# Nanobody substitutions against toxin HicA

An isoleucine projects from a strand of toxin HicA, from Candidatus Paceibacterota, offering a hydrophobic foothold among charged neighbours. All structures and binding outcomes here are computed predictions, not assay measurements.

Target sequence: MTKRAKRVKKLSTSPENIRFEVLDAILLEHGFICRQPSSGSSHYIYYKKKKQITVPYKRPFIKEVYIKRVRELIEDEKK

Starting nanobody: DVQLQESGGGLVQAGGSLRLSCAASGSISSMDQLGWWRQAPGKEREFVARILDDGSITLADSVKGRFTISIDSAENTLALQMNRLKPEDTAVYYCFAYNGDDYWGQGTQVTVSS

Backbone model:
């Protein structure tokens, strides 16, 4: 299993333990363009064609609800 | 309105190196995000490398240890140093910048022969 495939699998197996840099890399490698937050915001916006997701930055782990949304977006592309 | 222009593409043997440059009509240091994407024939655009205004760098797994992204402030250019090139690196490489709006270059062809 490649490093890329292991990283994506974590979205399902360990959704509560996903750091921002891991989620960011997954989205970038799936072709999403990242827009950094505007001044005073912690919200990263990722978009690809008609798909968009907003991810609020949080340490040490991103809130699980956003991990689930990313997982669903990526799984939807494969169908 | 920022315009981006890539250069440095070409034909290289596997194992070789190339250095891509991206010149901007505005100050590169004023961008929130700078990066490189690539697209091979018949494939979707693929992320390669990104550098943020805080200096943090992200590289795609397929290029880690081989590619380096950097900013040359004196030349006002974004660079991509590509070492140990493989045939699968063959693609059109696009410069990307973000400052509230998205900016893309027209692309430069990189071809890696075996």
């Amino acid at each position: 299993m490649t490093k890329r495939a292991k990283r994506v699998k974590k979205l399902s197996t360990s959704p509560e333990n996903i750091r921002f840099e891991v989620l960011d890399a997954i989205l970038l490698e799936h072709g999403f363009i990242c827009r950094q937050p505007s001044s005073g915001s912690s919200h990263y916006i990722y978009y690809k064609k008609k798909k968009q997701i907003t991810v609020p930055y949080k340490r040490p782990f991103i809130k699980e609800v956003y991990i689930k949304r990313v997982r669903e977006l990526i799984e939807d592309e494969k169908k | 309105d920022v315009q981006l222009q890539e250069s440095g593409g070409g034909l290289v043997q596997a194992g070789g190196s190339l250095r891509l440059s991206c010149a901007a009509s505005g100050s590169i240091s004023s961008m929130d995000q700078l990066g490189w994407w690539r697209q091979a024939p018949g494939k979707e655009r693929e992320f390669v490398a990104r550098i943020l205004d805080d200096g943090s760098i992200t590289l795609a797994d397929s290029v880690k240890g081989r590619f380096t992204i950097s900013i040359d402030s004196a030349e006002n250019t974004l660079a991509l140093q590509m070492n140990r090139l493989k045939p699968e690196d063959t693609a059109v490489y696009y410069c990307f910048a973000y400052n509230g709006d998205d900016y893309w270059g027209q692309g430069t062809q990189v071809t890696v022969s075996s």

Numbering runs sequentially along each chain, not by an antibody scheme. Residues belong to the nanobody unless marked as the target's. At the start, Trp37, Arg45, Phe96 and Trp104 surround that isoleucine, target Ile33. Each round alters the best design so far, the incumbent.

1. Does p.Tyr98Trp gain or lose affinity compared with the starting design? It is predicted to lose a great deal. Tyr98 in CDR3 rests against target Arg35, whereas the variant cannot be placed reliably on HicA. The larger ring may fit poorly in this version of the loop.

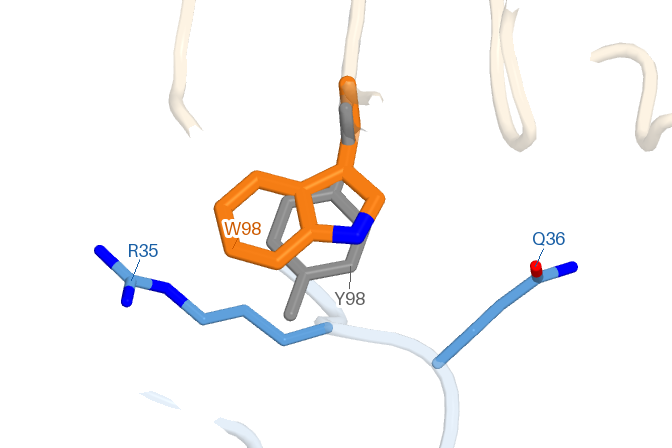
Substitution p.Tyr98Trp beside target Arg35 and Gln36, with the old side chain gray, the new one orange and target residues blue. Here and below, any dashes link polar atoms that lie close in one sampled model; the description keeps to bonds found in a majority of the models.

2. How does p.Asp53Asn fare against the incumbent? It fares far better in the prediction and becomes the incumbent. Both side chains at this CDR2 position only graze target Gln36, so contacts do not explain the gain. Shedding a negative charge while keeping the shape may help.

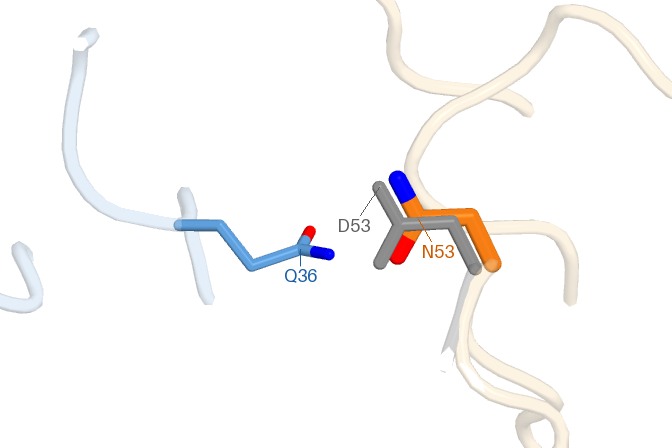
Substitution p.Asp53Asn beside target Gln36.

3. Is p.Leu52Val + p.Thr58Pro likely to make the binder stickier? No, it is predicted to be far less sticky. In CDR2, Leu52 brushes target Gln36 and Thr58 leans on target Leu28; the variant has no dependable binding position. Proline may distort the backbone, but neither substitution is tested alone.

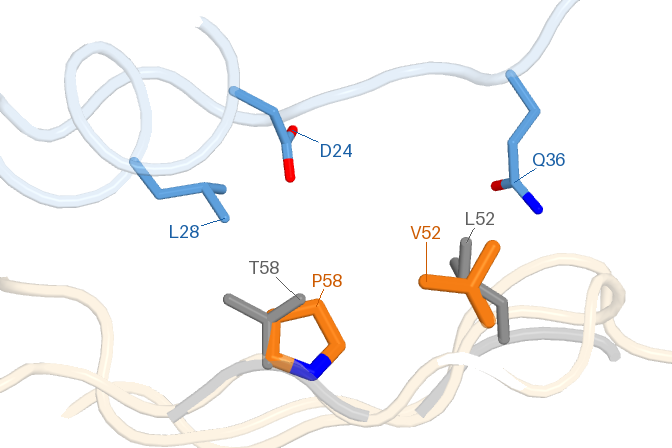
Substitutions p.Leu52Val + p.Thr58Pro overlaid on the earlier pose, with target Asp24, Leu28 and Gln36.

4. Would p.Ser56Phe + p.Tyr98Trp bind less well than the incumbent? Yes, far less well, as modelled. Ser56 in CDR2 has no lasting partner, while Phe56 reaches target Phe20 and Glu21. Trp98 keeps target Arg35 and adds target Tyr47. However, salt bridges from Glu44 to target Lys48 and Asp102 to target Arg35 disappear, perhaps outweighing the added packing.

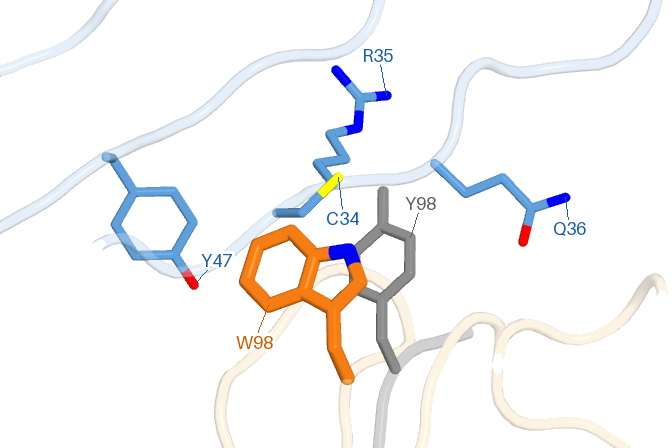
Substitution p.Tyr98Trp with target Cys34, Arg35, Gln36 and Tyr47.

5. Does p.Asp32Asn + p.Phe96Val gain or lose affinity? Predicted affinity falls steeply. Asp32 in CDR1 hydrogen-bonds through its backbone to target Gln36, and Phe96 in CDR3 covers target Ile33. The variant's placement is uncertain. Valine may be too short to cover the isoleucine, though the two effects cannot be separated.

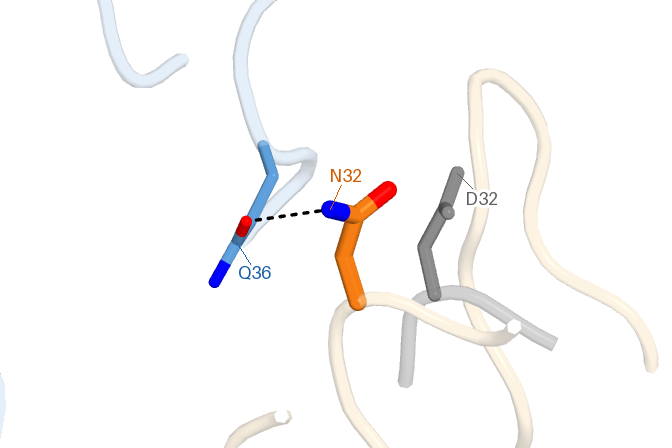
Substitution p.Asp32Asn beside target Gln36.

6. How does p.Arg50Tyr + p.Tyr98Ala fare? It is predicted to fare far worse. Arg50 in CDR2 forms a salt bridge with target Asp24, and Tyr98 lies against target Arg35. No trustworthy complex emerges for the variant, plausibly because tyrosine lacks the charge, alanine lacks the ring, or both.

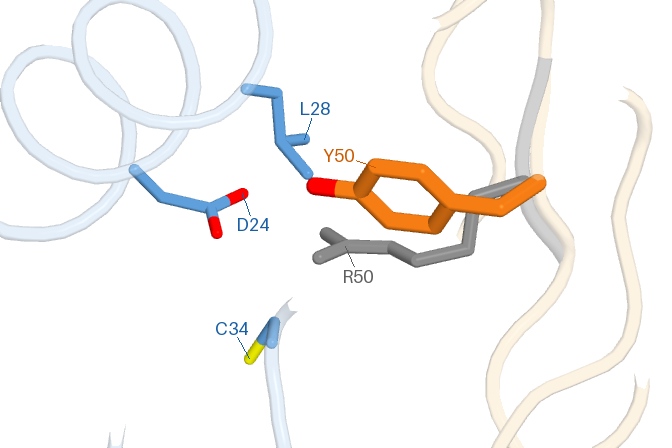
Substitution p.Arg50Tyr overlaid on the earlier pose, with target Asp24, Leu28 and Cys34.

7. Is p.Ser56Phe alone likely to make the binder stickier? No, it is expected to be much less sticky. Unlike serine, the ring touches target Glu21, and new contacts appear elsewhere, including a hydrogen bond from Thr58 to target Asp24. These gains leave the loss unexplained, although a hydrophobic ring may suit this acidic patch poorly.

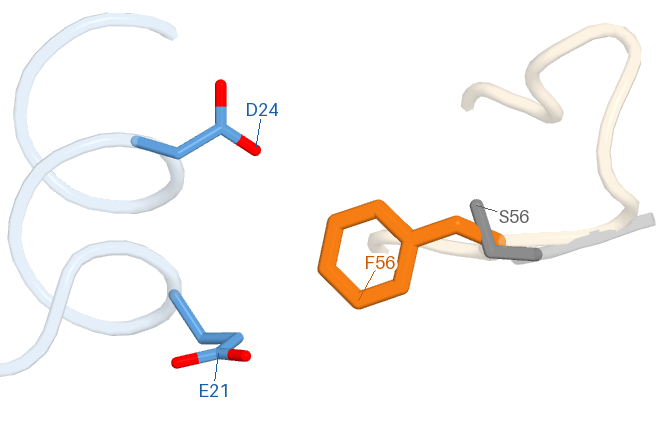
Substitution p.Ser56Phe with target Glu21 and Asp24.

8. Would p.Asn99Lys bind less well? No, it is predicted to bind better and is carried forward. Neither side chain at this CDR3 position touches HicA consistently. Longer-range electrostatics or loop shape could be responsible.

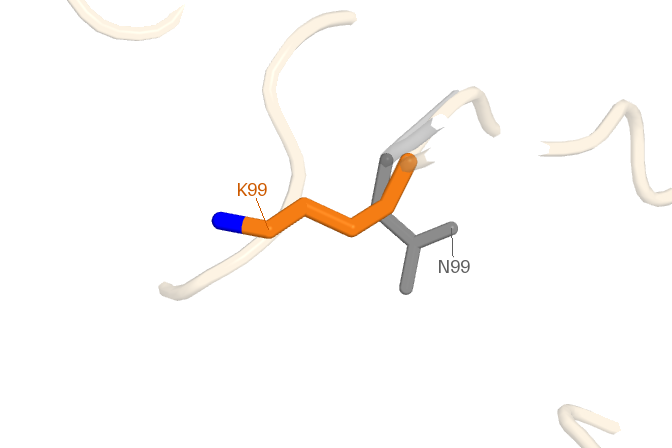
Substitution p.Asn99Lys, with no target residue near enough to draw.

9. Does p.Leu52Met + p.Asp102Glu gain or lose affinity? It gains predicted affinity, and both substitutions stay. Met52, like leucine, lies against target Gln36. In CDR3, Glu102 gives up aspartate's salt bridge to target Arg35, keeps the packing and hydrogen bond with target Tyr47, and reaches target Ile33. Asn53 gains a hydrogen bond to target Gln36 as Asp32 loses its own. Longer side chains may fit better, but neither earns the credit alone.

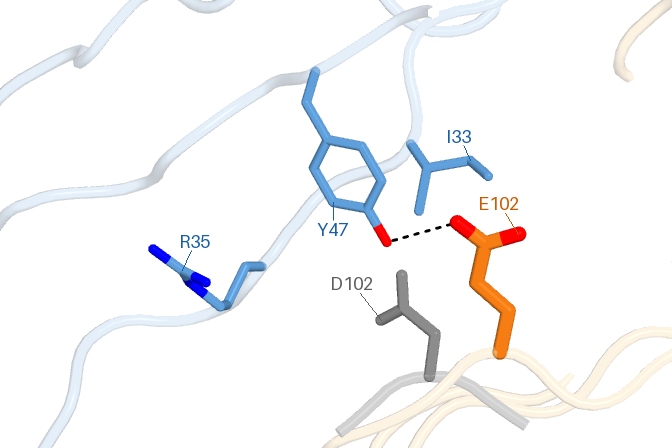
Substitution p.Asp102Glu with target Ile33, Arg35 and Tyr47.

10. How does p.Gly55Thr + p.Asp101Arg fare? It fares better in the model and becomes the incumbent. Neither position 55 in CDR2 nor 101 in CDR3 holds a steady contact, before or after. Elsewhere, Gln33 gains a hydrogen bond to target Gln36, Met52 meets target Tyr44, and Tyr98 meets target Ile33. The pair may therefore act indirectly, by settling the loops.

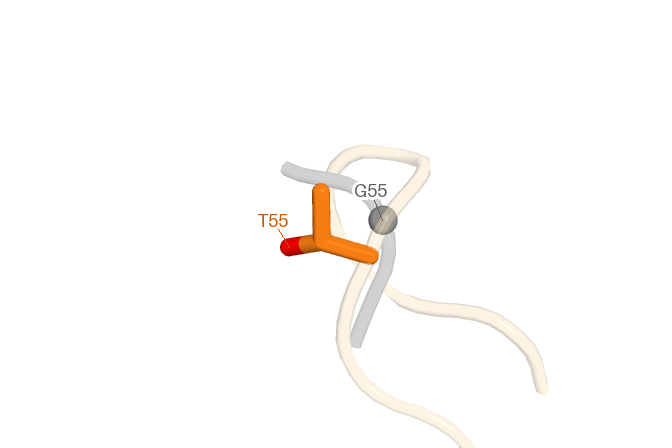
Substitution p.Gly55Thr, with no target residue near enough to draw.

11. Is p.Thr58Ser likely to make the binder stickier? No, it is predicted to be less sticky. Thr58 nestles against target Ala25 and Leu28, whereas serine only skims target Asp24 and Leu28. Phe47 and Ala60 also lose contact with target Glu29. Threonine's methyl group probably helps seat the binder on this helix.

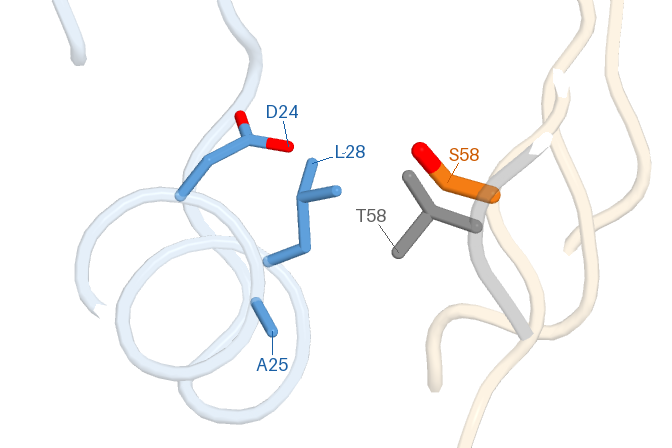
Substitution p.Thr58Ser with target Asp24, Ala25 and Leu28.

12. Would p.Asp32Thr bind less well? No, it is expected to bind about as well, and the incumbent stays. Asp32 now scarcely reaches target Gln36, while threonine hydrogen-bonds to it. The new bond may merely replace one with water.

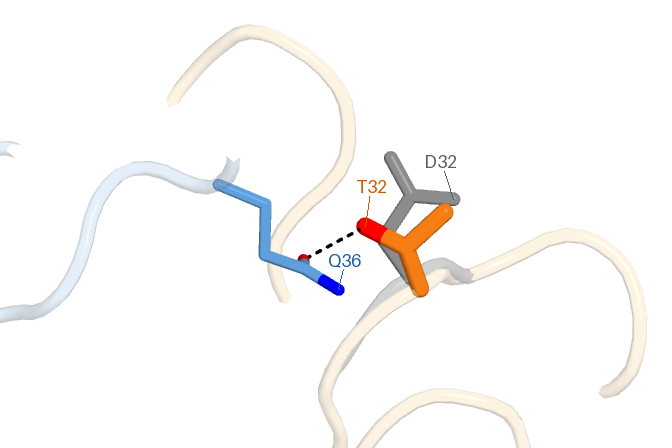
Substitution p.Asp32Thr beside target Gln36.

13. Does p.Asp32Ala + p.Thr58Ser gain or lose affinity? Computed affinity drops sharply. Ala32 turns a faint contact with target Gln36 into a backbone hydrogen bond, but Ser58 again loosens the packing on target Ala25 and Leu28. Gln33 loses its bond to target Gln36, and Met52 leaves target Tyr44. The drop exceeds that for serine alone, suggesting alanine adds a cost in this combination.

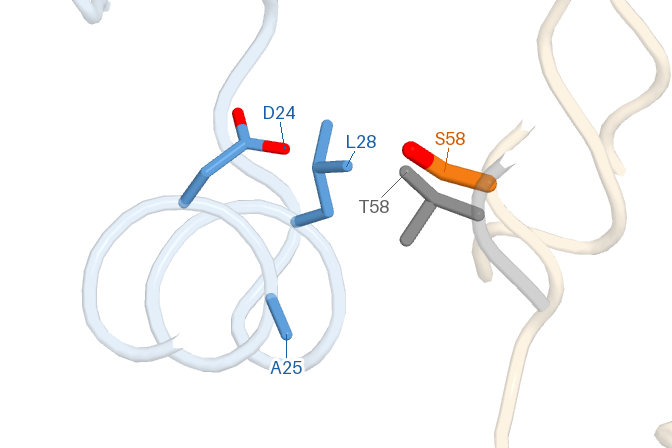
Substitution p.Thr58Ser beside target Asp24, Ala25 and Leu28.

14. How does p.Arg50Asp + p.Leu59Phe fare? It fares far worse in the prediction. Arg50 pairs with target Asp24, and Leu59 in CDR2 grazes target Glu29; the variant finds no convincing placement. Repulsion between the aspartates is a likely cause, though phenylalanine may contribute.

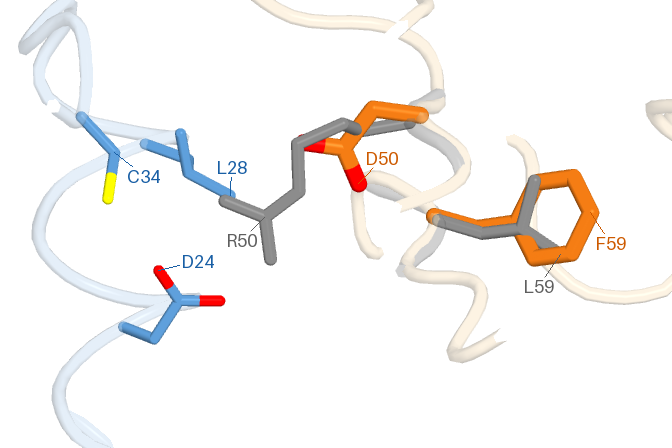
Substitutions p.Arg50Asp + p.Leu59Phe overlaid on the earlier pose, with target Asp24, Leu28 and Cys34.

15. Is p.Arg50Glu + p.Tyr98Asp likely to make the binder stickier? No, it is modelled as far less sticky. The pair removes the arginine that bridges to target Asp24 and the tyrosine that covers target Ile33 and Arg35 and hydrogen-bonds to the latter. No reliable arrangement results. Charge reversal and lost aromatic packing could each be costly.

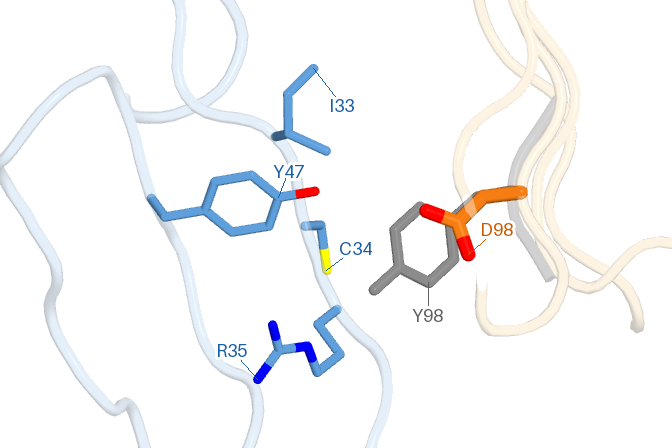
Substitution p.Tyr98Asp overlaid on the earlier pose, with target Ile33, Cys34, Arg35 and Tyr47.

16. Would p.Asp54Asn + p.Tyr98Trp bind less well? No, predicted binding is about equal, so the incumbent stays. Position 54 in CDR2 has no lasting contact either way. Trp98 retains packing on target Ile33 and Arg35, loses tyrosine's hydrogen bond and adds target Tyr47. Given round 1, either the intervening substitutions accommodate tryptophan or Asn54 may offset its cost.

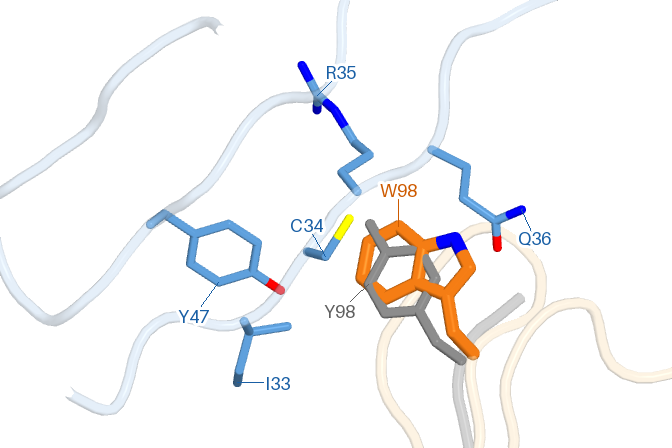
Substitution p.Tyr98Trp with target Ile33, Arg35 and Tyr47 among the residues drawn.

17. Does p.Phe96Ile + p.Tyr98Trp gain or lose affinity? It is predicted to lose heavily. Ile96 hardly reaches target Ile33, which phenylalanine covers, and Trp98 also leaves that residue, lying against target Arg35 and Gln36. Since round 16 tolerates tryptophan, suspicion falls on Ile96, although it is not tested alone.

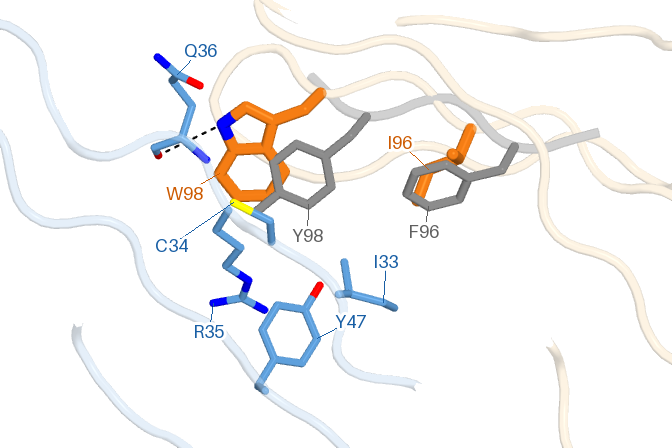
Substitutions p.Phe96Ile + p.Tyr98Trp with target Ile33, Cys34, Arg35, Gln36 and Tyr47.

18. How does p.Gln33Trp + p.Arg50Asn fare? It is computed to fare far worse. Gln33 in CDR1 hydrogen-bonds to target Gln36 and the backbone of target Cys34, while Arg50 bridges to target Asp24. The variant cannot be positioned with confidence. Tryptophan may crowd the strand, and asparagine cannot supply the salt bridge.

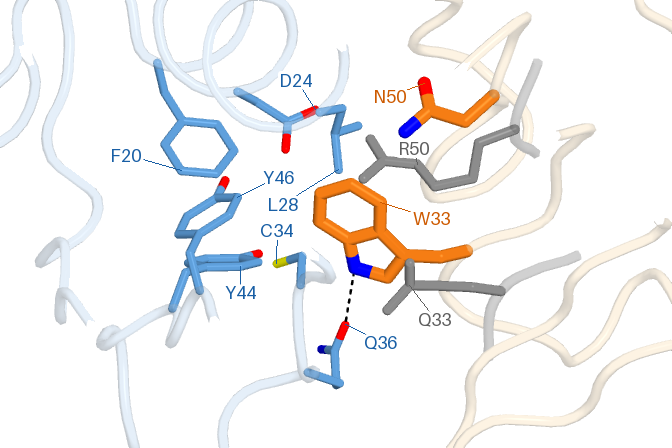
Substitutions p.Gln33Trp + p.Arg50Asn with target residues including Asp24, Cys34 and Gln36.

The best design comes from round 10 and carries p.Leu52Met + p.Asp53Asn + p.Gly55Thr + p.Asn99Lys + p.Asp101Arg + p.Asp102Glu. It is predicted to bind far better than the start, through a confidently modelled interface.

Final sequence: DVQLQESGGGLVQAGGSLRLSCAASGSISSMDQLGWWRQAPGKEREFVARIMNDTSITLADSVKGRFTISIDSAENTLALQMNRLKPEDTAVYYCFAYKGREYWGQGTQVTVSS

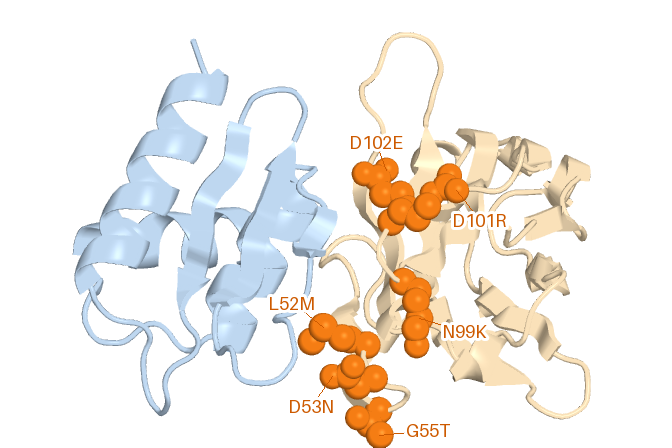
The final complex, with HicA pale blue, the nanobody pale orange and side chains that differ from the start as orange spheres.

The predictions favor aromatic cover for target Ile33, supplied by Trp37, Phe96, Tyr98 and Trp104. Along the target's helix, they favor positive Arg50 opposite target Asp24, with Phe47 and methyl-bearing Thr58 against target Leu28. The amides of Gln33 and Asn53 hydrogen-bond to target Gln36, flexible Met52 packs beside them, and Glu102 reaches target Tyr47. Acidic Glu44 pairs with target Lys48 and Lys49, and Asp61 with target Arg7, though neither is varied. Neutral asparagine at 53 and lysine at 99 are each preferred for reasons the contacts leave open.

The predictions argue against phenylalanine at 56 and serine at 58. On the evidence of paired substitutions, they also discourage replacing Arg50, putting proline at 58 or removing the rings at 96 and 98. Designs with tryptophan at 98 at best break even, leaving tyrosine the safer choice.